# Substitutions in a minibinder against a YdaS family protein

The target is a YdaS family helix-turn-helix protein from Burkholderiales.

Target sequence: MSTHNPSVPAIQEAIRRAGGTQSALARLLGKKQPHIYKWLHSRNPLRPENCRAIELATGVRRQDLRPDDWWVHWPELAAPAQTPTQEAEHA

Starting binder sequence: SLEQQLQDSIRDFPFNKKQIRKLRRRLRRERRRLRRAIKKGDKKKAKKTLEIVISIIILIISLKIQNRRLKRRIRRLKRLVARERKNNQ

Backbone model:
């Protein structure tokens, strides 16, 4: 049993947006497919720099990629928690 | 593009097969470690090793499911790419 990695659902959404394969996401990011595989099976949440890269390439939000602590890394985004459309899945 | 989507799928499929082979080798090693821990009566090691064995089995199943989906995707994409090439002639 792997330790829960909270980044995995959002990485999978990024894969879907990229075309549905790990290779497709890797290509968009300028990385190799094994990097995506490692991210999906990591015990740790995705590193902040990779969160930014995925957001730029796919539109998947950094907040969703690190849902447990994104405010620590990007405190400037905490004000957008006041934006009504930011968290559509909570509607 | 359809061609790029096909090549990406063709790349992911054999990678997953390779990981399954690696995991099966690791699974055999961990099962042997589990048996030895049980024989020695090392309950803490046996519990830890059992958890690893179960996690490897779950991962192998997940990769097999992914590859079943990729196989269907590759078949579909091959048809679509062939149609696209014929239409561009």
């Amino acid at each position: 049993m792997s330790t829960h990695n909270p980044s995995v659902p959002a990485i999978q959404e990024a894969i879907r947006r990229a075309g549905g394969t790990q290779s497709a996401l890797a290509r968009l990011l300028g990385k190799k497919q094994p990097h995506i595989y490692k991210w999906l099976h990591s015990r740790n949440p995705l590193r902040p720099e990779n969160c930014r890269a995925i957001e730029l390439a796919t539109g998947v939000r950094r907040q969703d990629l690190r849902p447990d602590d994104w405010w620590v890394h990007w405190p400037e985004l905490a004000a957008p928690a006041q934006t009504p459309t930011q968290e559509a899945e909570h509607a | 593009s359809l061609e790029q989507q096909l090549q990406d799928s063709i790349r992911d499929f054999p990678f997953n097969k390779k990981q399954i082979r690696k995991l099966r080798r690791r699974l055999r090693r961990e099962r042997r470690r589990l048996r030895r821990a049980i024989k020695k009566g090392d309950k803490k090691k046996a519990k830890k090793t059992l958890e690893i064995v179960i996690s490897i089995i779950i991962l192998i199943i997940s990769l097999k499911i992914q590859n079943r989906r990729l196989k269907r995707r590759i078949r579909r994409l091959k048809r679509l790419v062939a149609r696209e090439r014929k239409n561009n002639q």

Nothing here is measured: all structures and outcomes are computed predictions.

## p.Phe15Val + p.Glu51Asp + p.Leu70Phe

Q: What is the predicted effect of the binder substitutions p.Phe15Val + p.Glu51Asp + p.Leu70Phe on complex formation?

A: It is predicted to be strongly disfavoured, so the starting binder remains the parent sequence. Phe15, in the binder's first helix, rests against target Gln33, Pro34 and Tyr37, while second-helix Glu51 and Leu70 only graze the target. The candidate cannot be placed reliably. Losing the broad aromatic ring is a plausible cause, though the substitutions are not tested separately.

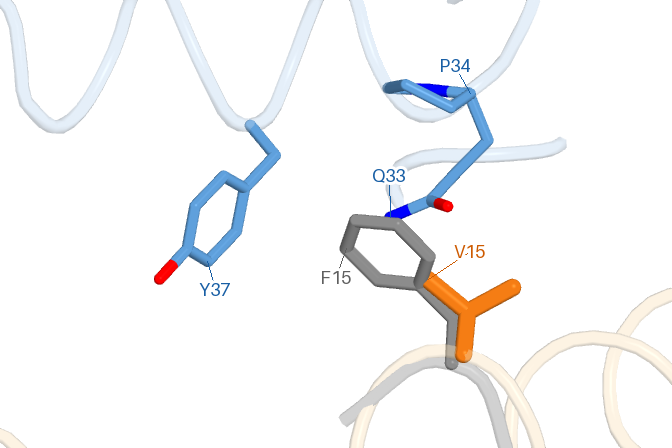
Binder p.Phe15Val, overlaid on the parent's pose, with the old side chain gray, the new one orange and target Gln33, Pro34 and Tyr37 blue. Dashes in these pictures mark polar contacts in a single prediction; the text counts only contacts that most of the models share.

## p.Gln19Met + p.Asn87Arg

Q: If p.Gln19Met + p.Asn87Arg were made, would predicted binding suffer?

A: Yes, it is predicted to suffer badly. In the parent sequence, first-helix Gln19 lies against target Tyr37, and second-helix Asn87 has no lasting contact. No dependable complex emerges, and the contacts do not reveal which substitution is responsible.

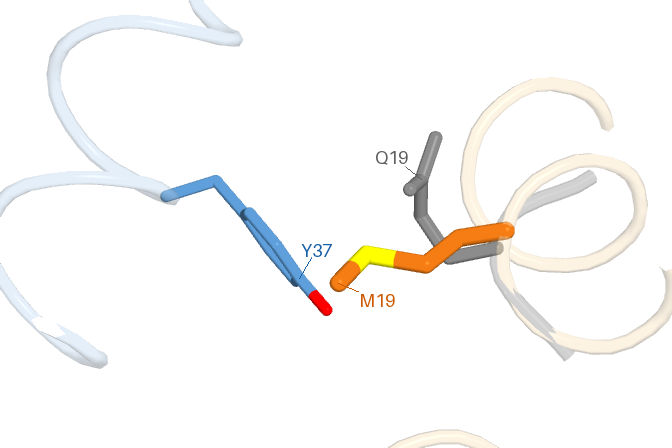
Binder p.Gln19Met, overlaid on the parent's pose, with target Tyr37.

## p.Asp8Glu + p.Asp12Ile

Q: Is p.Asp8Glu + p.Asp12Ile expected to render the binder less effective?

A: Yes, far less effective in the prediction. On the binder's first helix, Asp8 forms a salt bridge with target Arg27. Binder Asp12 hydrogen-bonds to target Ser23 and the backbone of Gln22 and Ser23. Isoleucine cannot make those bonds and glutamate moves the charge outward, so either could explain why the candidate finds no convincing position.

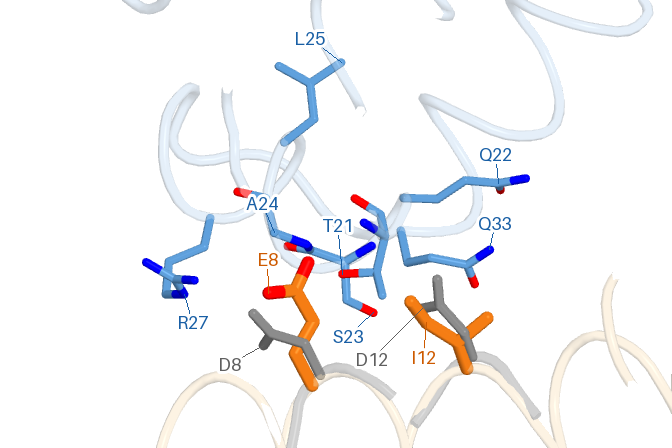
Binder p.Asp8Glu + p.Asp12Ile, overlaid on the parent's pose, near target Gln22, Ser23, Arg27 and Gln33.

## p.Asp12Lys + p.Phe15Ile + p.Leu63Ser

Q: So if I introduce p.Asp12Lys + p.Phe15Ile + p.Leu63Ser, does modelled binding go down?

A: Yes, modelled binding drops steeply, and the binder's placement becomes uncertain. Lysine reverses the charge facing target Gln22 and Ser23, and isoleucine removes the ring beside target Pro34. Serine replaces a second-helix leucine that brushes target Tyr37. Any of these may contribute.

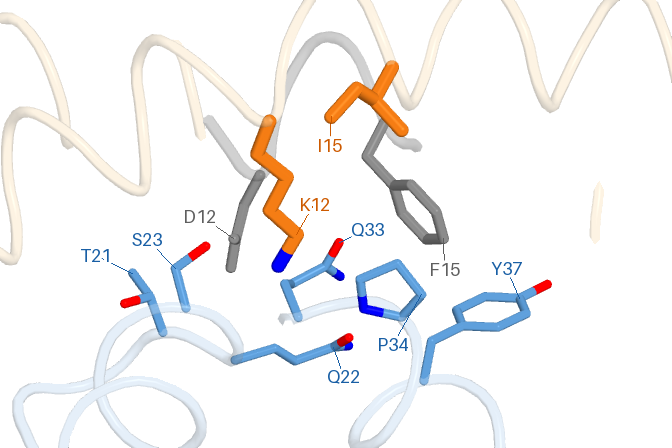
Binder p.Asp12Lys + p.Phe15Ile, overlaid on the parent's pose, near target Gln22, Ser23, Pro34 and Tyr37.

## p.Gln19Met + p.Arg69Ile + p.Lys86Ala

Q: Does p.Gln19Met + p.Arg69Ile + p.Lys86Ala do anything to predicted binding?

A: Yes, it is predicted to weaken it greatly, leaving no reliable complex. Of these binder residues, only Gln19 has a steady partner, target Tyr37. Methionine appears in both poor candidates altered at this position, but always with second-helix substitutions, so its own effect is unresolved.

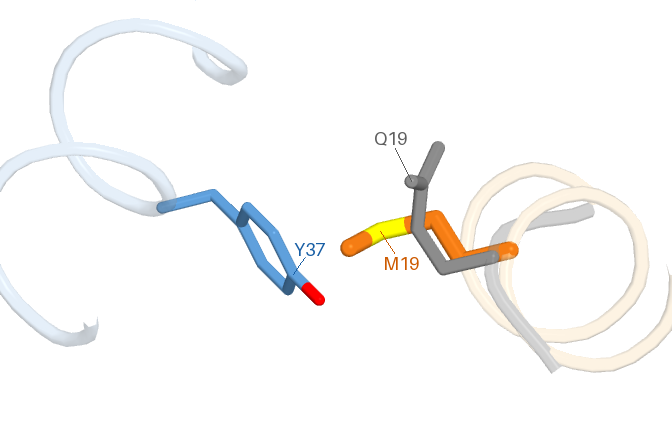
Binder p.Gln19Met beside target Tyr37, superposed on the parent's pose.

## p.Asp8Thr

Q: What outcome would you predict for p.Asp8Thr on complex formation?

A: Complex formation is predicted to be heavily disfavoured. Binder Asp8 sits against target Ser23 and Ala24 and pairs with Arg27, whereas the threonine candidate has no trustworthy placement. A neutral side chain cannot keep the salt bridge, which suggests that the aspartate's charge matters, perhaps along with its shape.

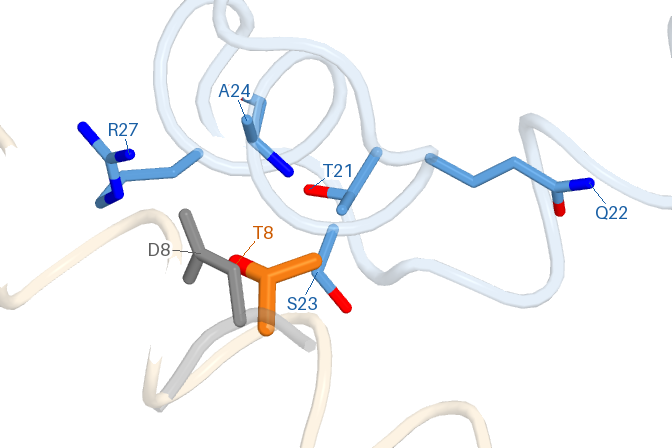
Binder p.Asp8Thr, overlaid on the parent's pose, near target Ser23, Ala24 and Arg27.

## p.Leu59Thr + p.Gln66Asn

Q: Would predicted binding suffer if p.Leu59Thr + p.Gln66Asn were made?

A: No, it is predicted to improve greatly, and this candidate becomes the parent sequence. In the binder's second helix, Leu59 presses against target His41, while the smaller Thr59 only skims His41 and Tyr37. Binder position 66 grazes target Gln22 before and after. Shorter side chains might let the helix settle more comfortably, but the contacts do not clearly explain the gain or assign it to either substitution.

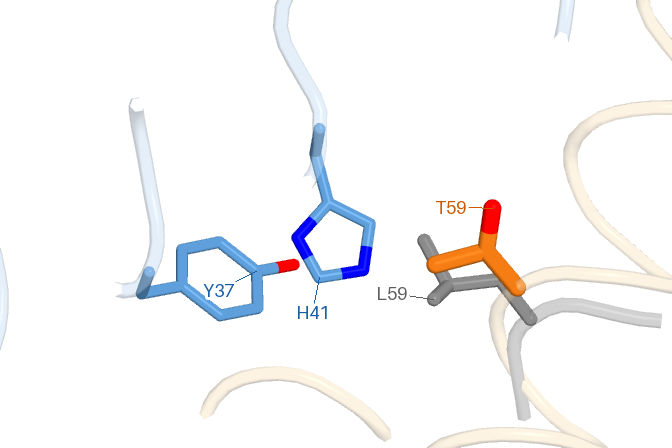
Binder p.Leu59Thr with target Tyr37 and His41.

## p.Asp12His

Q: Does p.Asp12His make the modelled binder less effective?

A: Yes, it is expected to bind far less effectively. Binder Asp12 hydrogen-bonds to target Gln22 and Ser23 and leans on Gln33; with histidine, no credible arrangement appears. A compact carboxylate suits the exposed backbone NH groups at the start of a target helix, and a bulkier, mostly neutral ring probably cannot replace it.

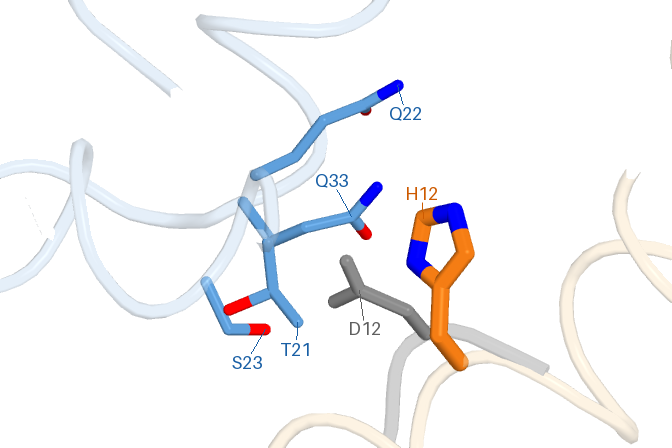
Binder p.Asp12His, overlaid on the parent's pose, with target Thr21, Gln22, Ser23 and Gln33.

## p.Glu51Arg

Q: If I introduce p.Glu51Arg, does computed binding fall?

A: No, computed binding holds about steady, and the parent sequence is kept. There, second-helix Glu51 rests on target Met1, while the arginine finds no regular partner. That contact with the target's terminus therefore seems dispensable.

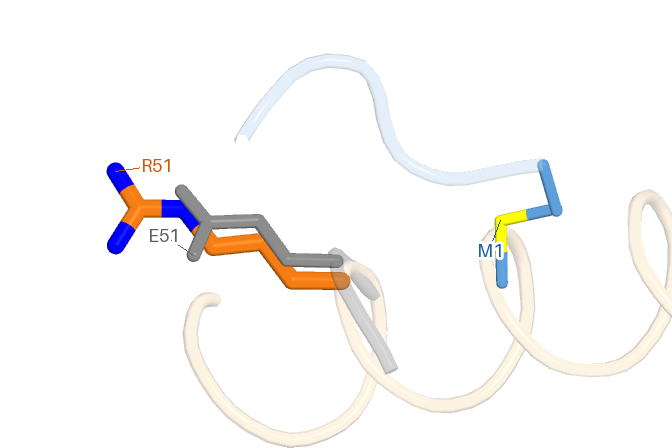
Binder p.Glu51Arg with target Met1.

## p.Leu63Thr

Q: Does p.Leu63Thr change predicted binding at all?

A: Yes, it is predicted to strengthen it, and the substitution is carried forward. Binder Leu63 lies against target Tyr37. Threonine keeps that contact and adds a hydrogen bond, a likely benefit because tyrosine offers both a ring and a hydroxyl. Elsewhere, binder Thr59 settles against target His41 and binder Arg73 against target Gly20. Binder Glu51 leaves target Met1, and binder Arg11 comes near the similarly charged target Arg27.

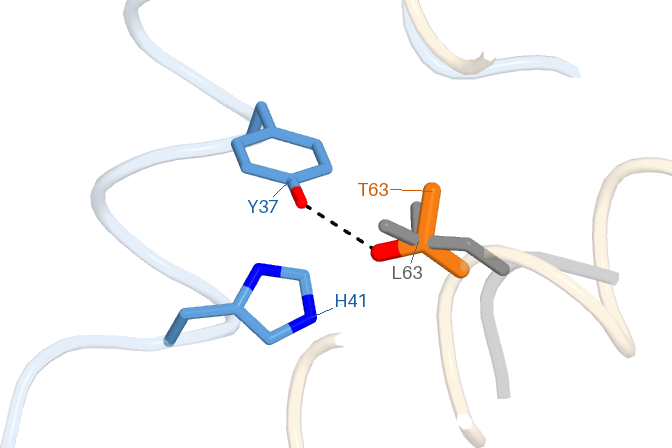
Binder p.Leu63Thr with target Tyr37 and His41.

## p.Leu23Met + p.Asn66His + p.Arg69Ser

Q: How is p.Leu23Met + p.Asn66His + p.Arg69Ser predicted to affect complex formation?

A: It is predicted to be strongly disfavoured, so the parent sequence stands. Binder position 23, in the first helix, brushes target Tyr37 either way. Binder His66 loses a faint contact with target Gln22, and binder Ser69 loses the hydrogen bond that Arg69 now makes to the backbone of target Gly20. Serine may be too short to reach, although its effect is not isolated.

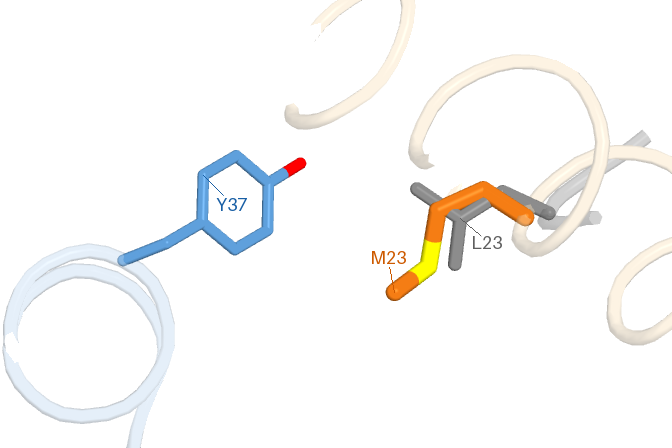
Binder p.Leu23Met with target Tyr37.

## p.Asp12Gln + p.Ile52Val + p.Arg73Gln

Q: If p.Asp12Gln + p.Ile52Val + p.Arg73Gln were made, would modelled binding suffer?

A: Yes, modelled binding suffers severely, and no clear binding mode remains. The candidate gives up the carboxylate facing target Gln22 and Ser23, along with the second-helix arginine that hydrogen-bonds to the backbone of target Gly19. Either loss could matter, whereas binder Ile52 has no persistent contact to lose.

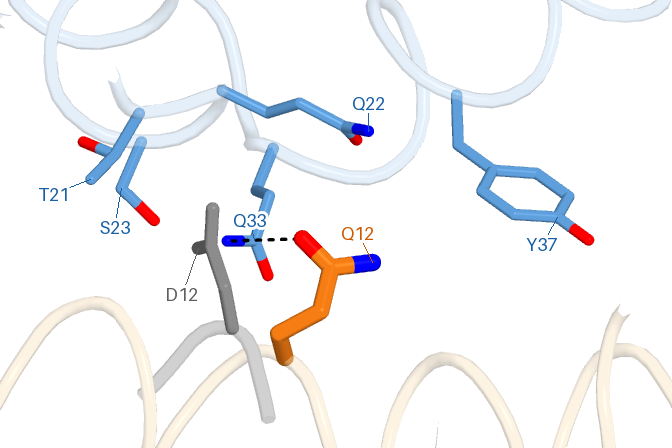
Binder p.Asp12Gln near target Gln22, Ser23 and Gln33.

## p.Ile52Thr

Q: Is p.Ile52Thr predicted to render the binder less effective?

A: No, it is predicted to be about equally effective, and it is not adopted. Neither side chain at this second-helix position steadily engages the target, which probably explains the tolerance.

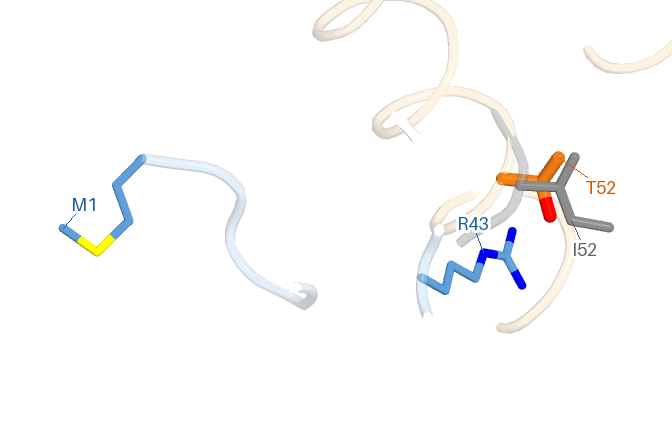
Binder p.Ile52Thr with target Met1 and Arg43.

## p.Arg11Gln + p.Gln19Met + p.Ser55His

Q: So with p.Arg11Gln + p.Gln19Met + p.Ser55His, does predicted binding go down?

A: No, predicted binding goes up, and all three enter the parent sequence. First-helix Gln11 removes a positive charge near target Arg27 and lightly meets target Ser23 and Gln33. Second-helix Ser55 has no steady partner in the parent, but His55 hydrogen-bonds to the backbone of target His41 and rests against target Arg43. Binder Met19 keeps the contact with target Tyr37, and binder Asn16 gains a hydrogen bond to target Gln33.

Reduced repulsion and the new contacts may both help, but the credit cannot be divided. Methionine at position 19, despite the earlier results, is at least tolerated here.

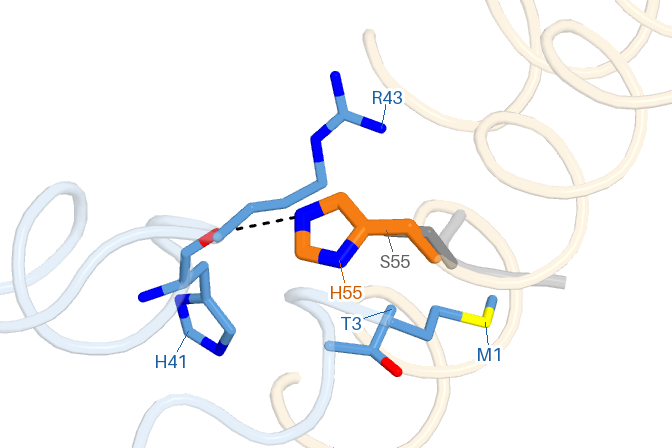
Binder p.Ser55His with target Met1, Thr3, His41 and Arg43.

## p.Phe15Tyr

Q: Does p.Phe15Tyr do anything to computed binding?

A: Yes, computed binding weakens, so Phe15 stays. Binder Tyr15 still meets target Gln33 and Pro34 but loses Tyr37, and binder Asp12 slips off target Gln33. New contacts elsewhere, including binder Thr59 against target Tyr37, do not compensate. The added hydroxyl may shift the ring out of a snug fit.

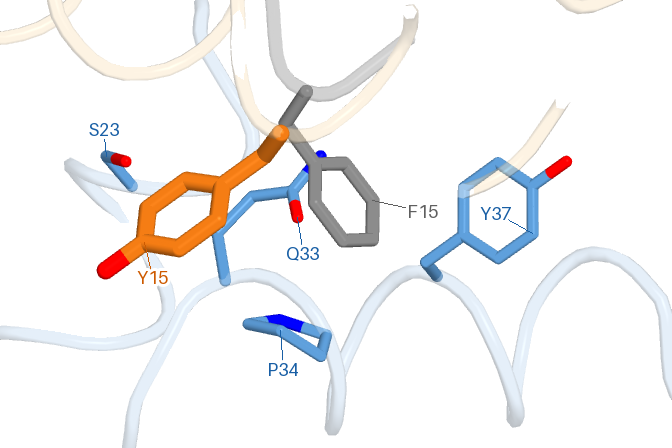
Binder p.Phe15Tyr with target Ser23, Gln33, Pro34 and Tyr37.

## p.Met19Asn + p.Glu51Tyr + p.Thr63Leu

Q: What is the prediction for complex formation with p.Met19Asn + p.Glu51Tyr + p.Thr63Leu?

A: It is predicted to be strongly disfavoured, and the candidate is dropped. Binder Asn19 still touches target Tyr37, and binder Tyr51 gains a hydrogen bond to the backbone of target Thr3. However, binder Leu63 loses hold of target Tyr37, binder His55 parts from target Arg43, and binder Asp12 from target Gln33. Undoing the helpful threonine probably contributes.

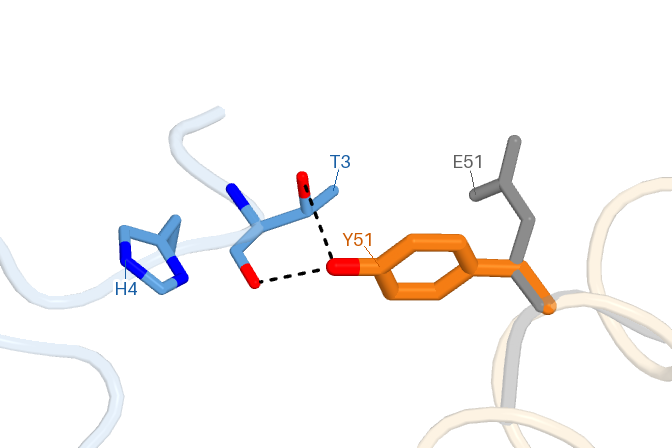
Binder p.Glu51Tyr with target Thr3 and His4, the parent overlaid on the candidate's pose.

## p.Ser62Thr

Q: Would predicted binding suffer from p.Ser62Thr?

A: No, it is expected to hold roughly steady, and the parent sequence is retained. Both side chains at this second-helix position only graze target His41, so the extra methyl group apparently adds little.

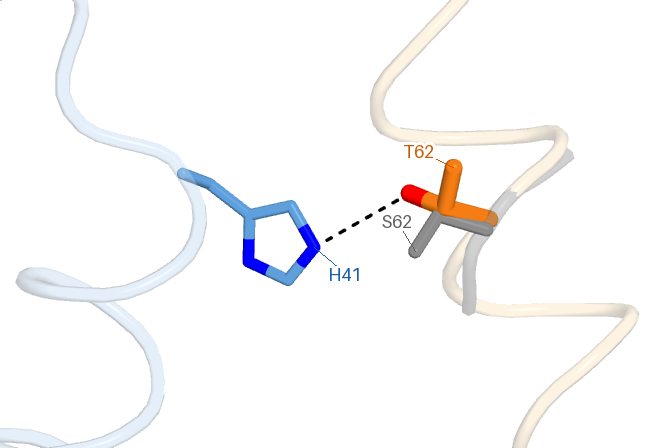
Binder p.Ser62Thr with target His41.

## The resulting binder

The best design carries p.Arg11Gln + p.Gln19Met + p.Ser55His + p.Leu59Thr + p.Leu63Thr + p.Gln66Asn. It is predicted to be far better than the start, with a confidently modelled interface.

Final sequence: SLEQQLQDSIQDFPFNKKMIRKLRRRLRRERRRLRRAIKKGDKKKAKKTLEIVIHIIITIISTKINNRRLKRRIRRLKRLVARERKNNQ

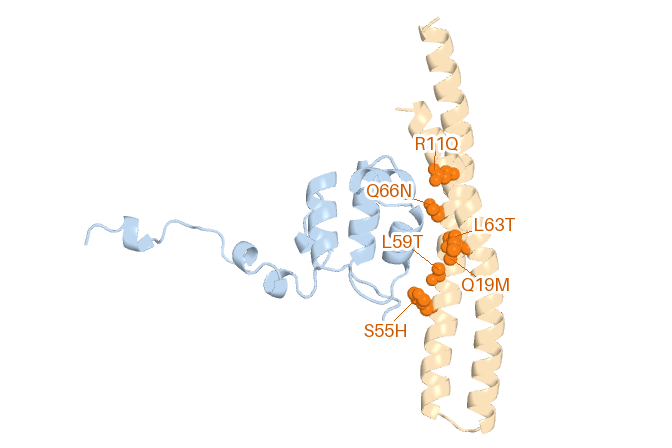
The whole final complex, with the target pale blue, the binder pale orange and side chains that differ from the start as orange spheres.

## What the predictions favour

On the binder's first helix, the predictions favour Asp8 opposite target Arg27, Asp12 at target Gln22 and Ser23, and Phe15 against target Gln33, Pro34 and Tyr37. Every candidate altering one of them fares worse, including a single substitution at each. Binder Gln4, Asn16 and Met19 add contacts with target Arg27, Gln33 and Tyr37, respectively.

On the second helix, they favour a small hydrogen-bonding side chain, Thr63, beside target Tyr37. Binder His55 and Thr59 near target His41, and binder Asn66, are supported only in combinations. The long side chains of binder Arg69 and Arg73 reach the target backbone at Gly20 and Gly19 and appear worth keeping.

The predictions argue against replacing either key aspartate, shrinking or hydroxylating Phe15, returning leucine to position 63 and, more tentatively, placing positive charge near target Arg27. The single substitutions at binder positions 51, 52 and 62 make little difference.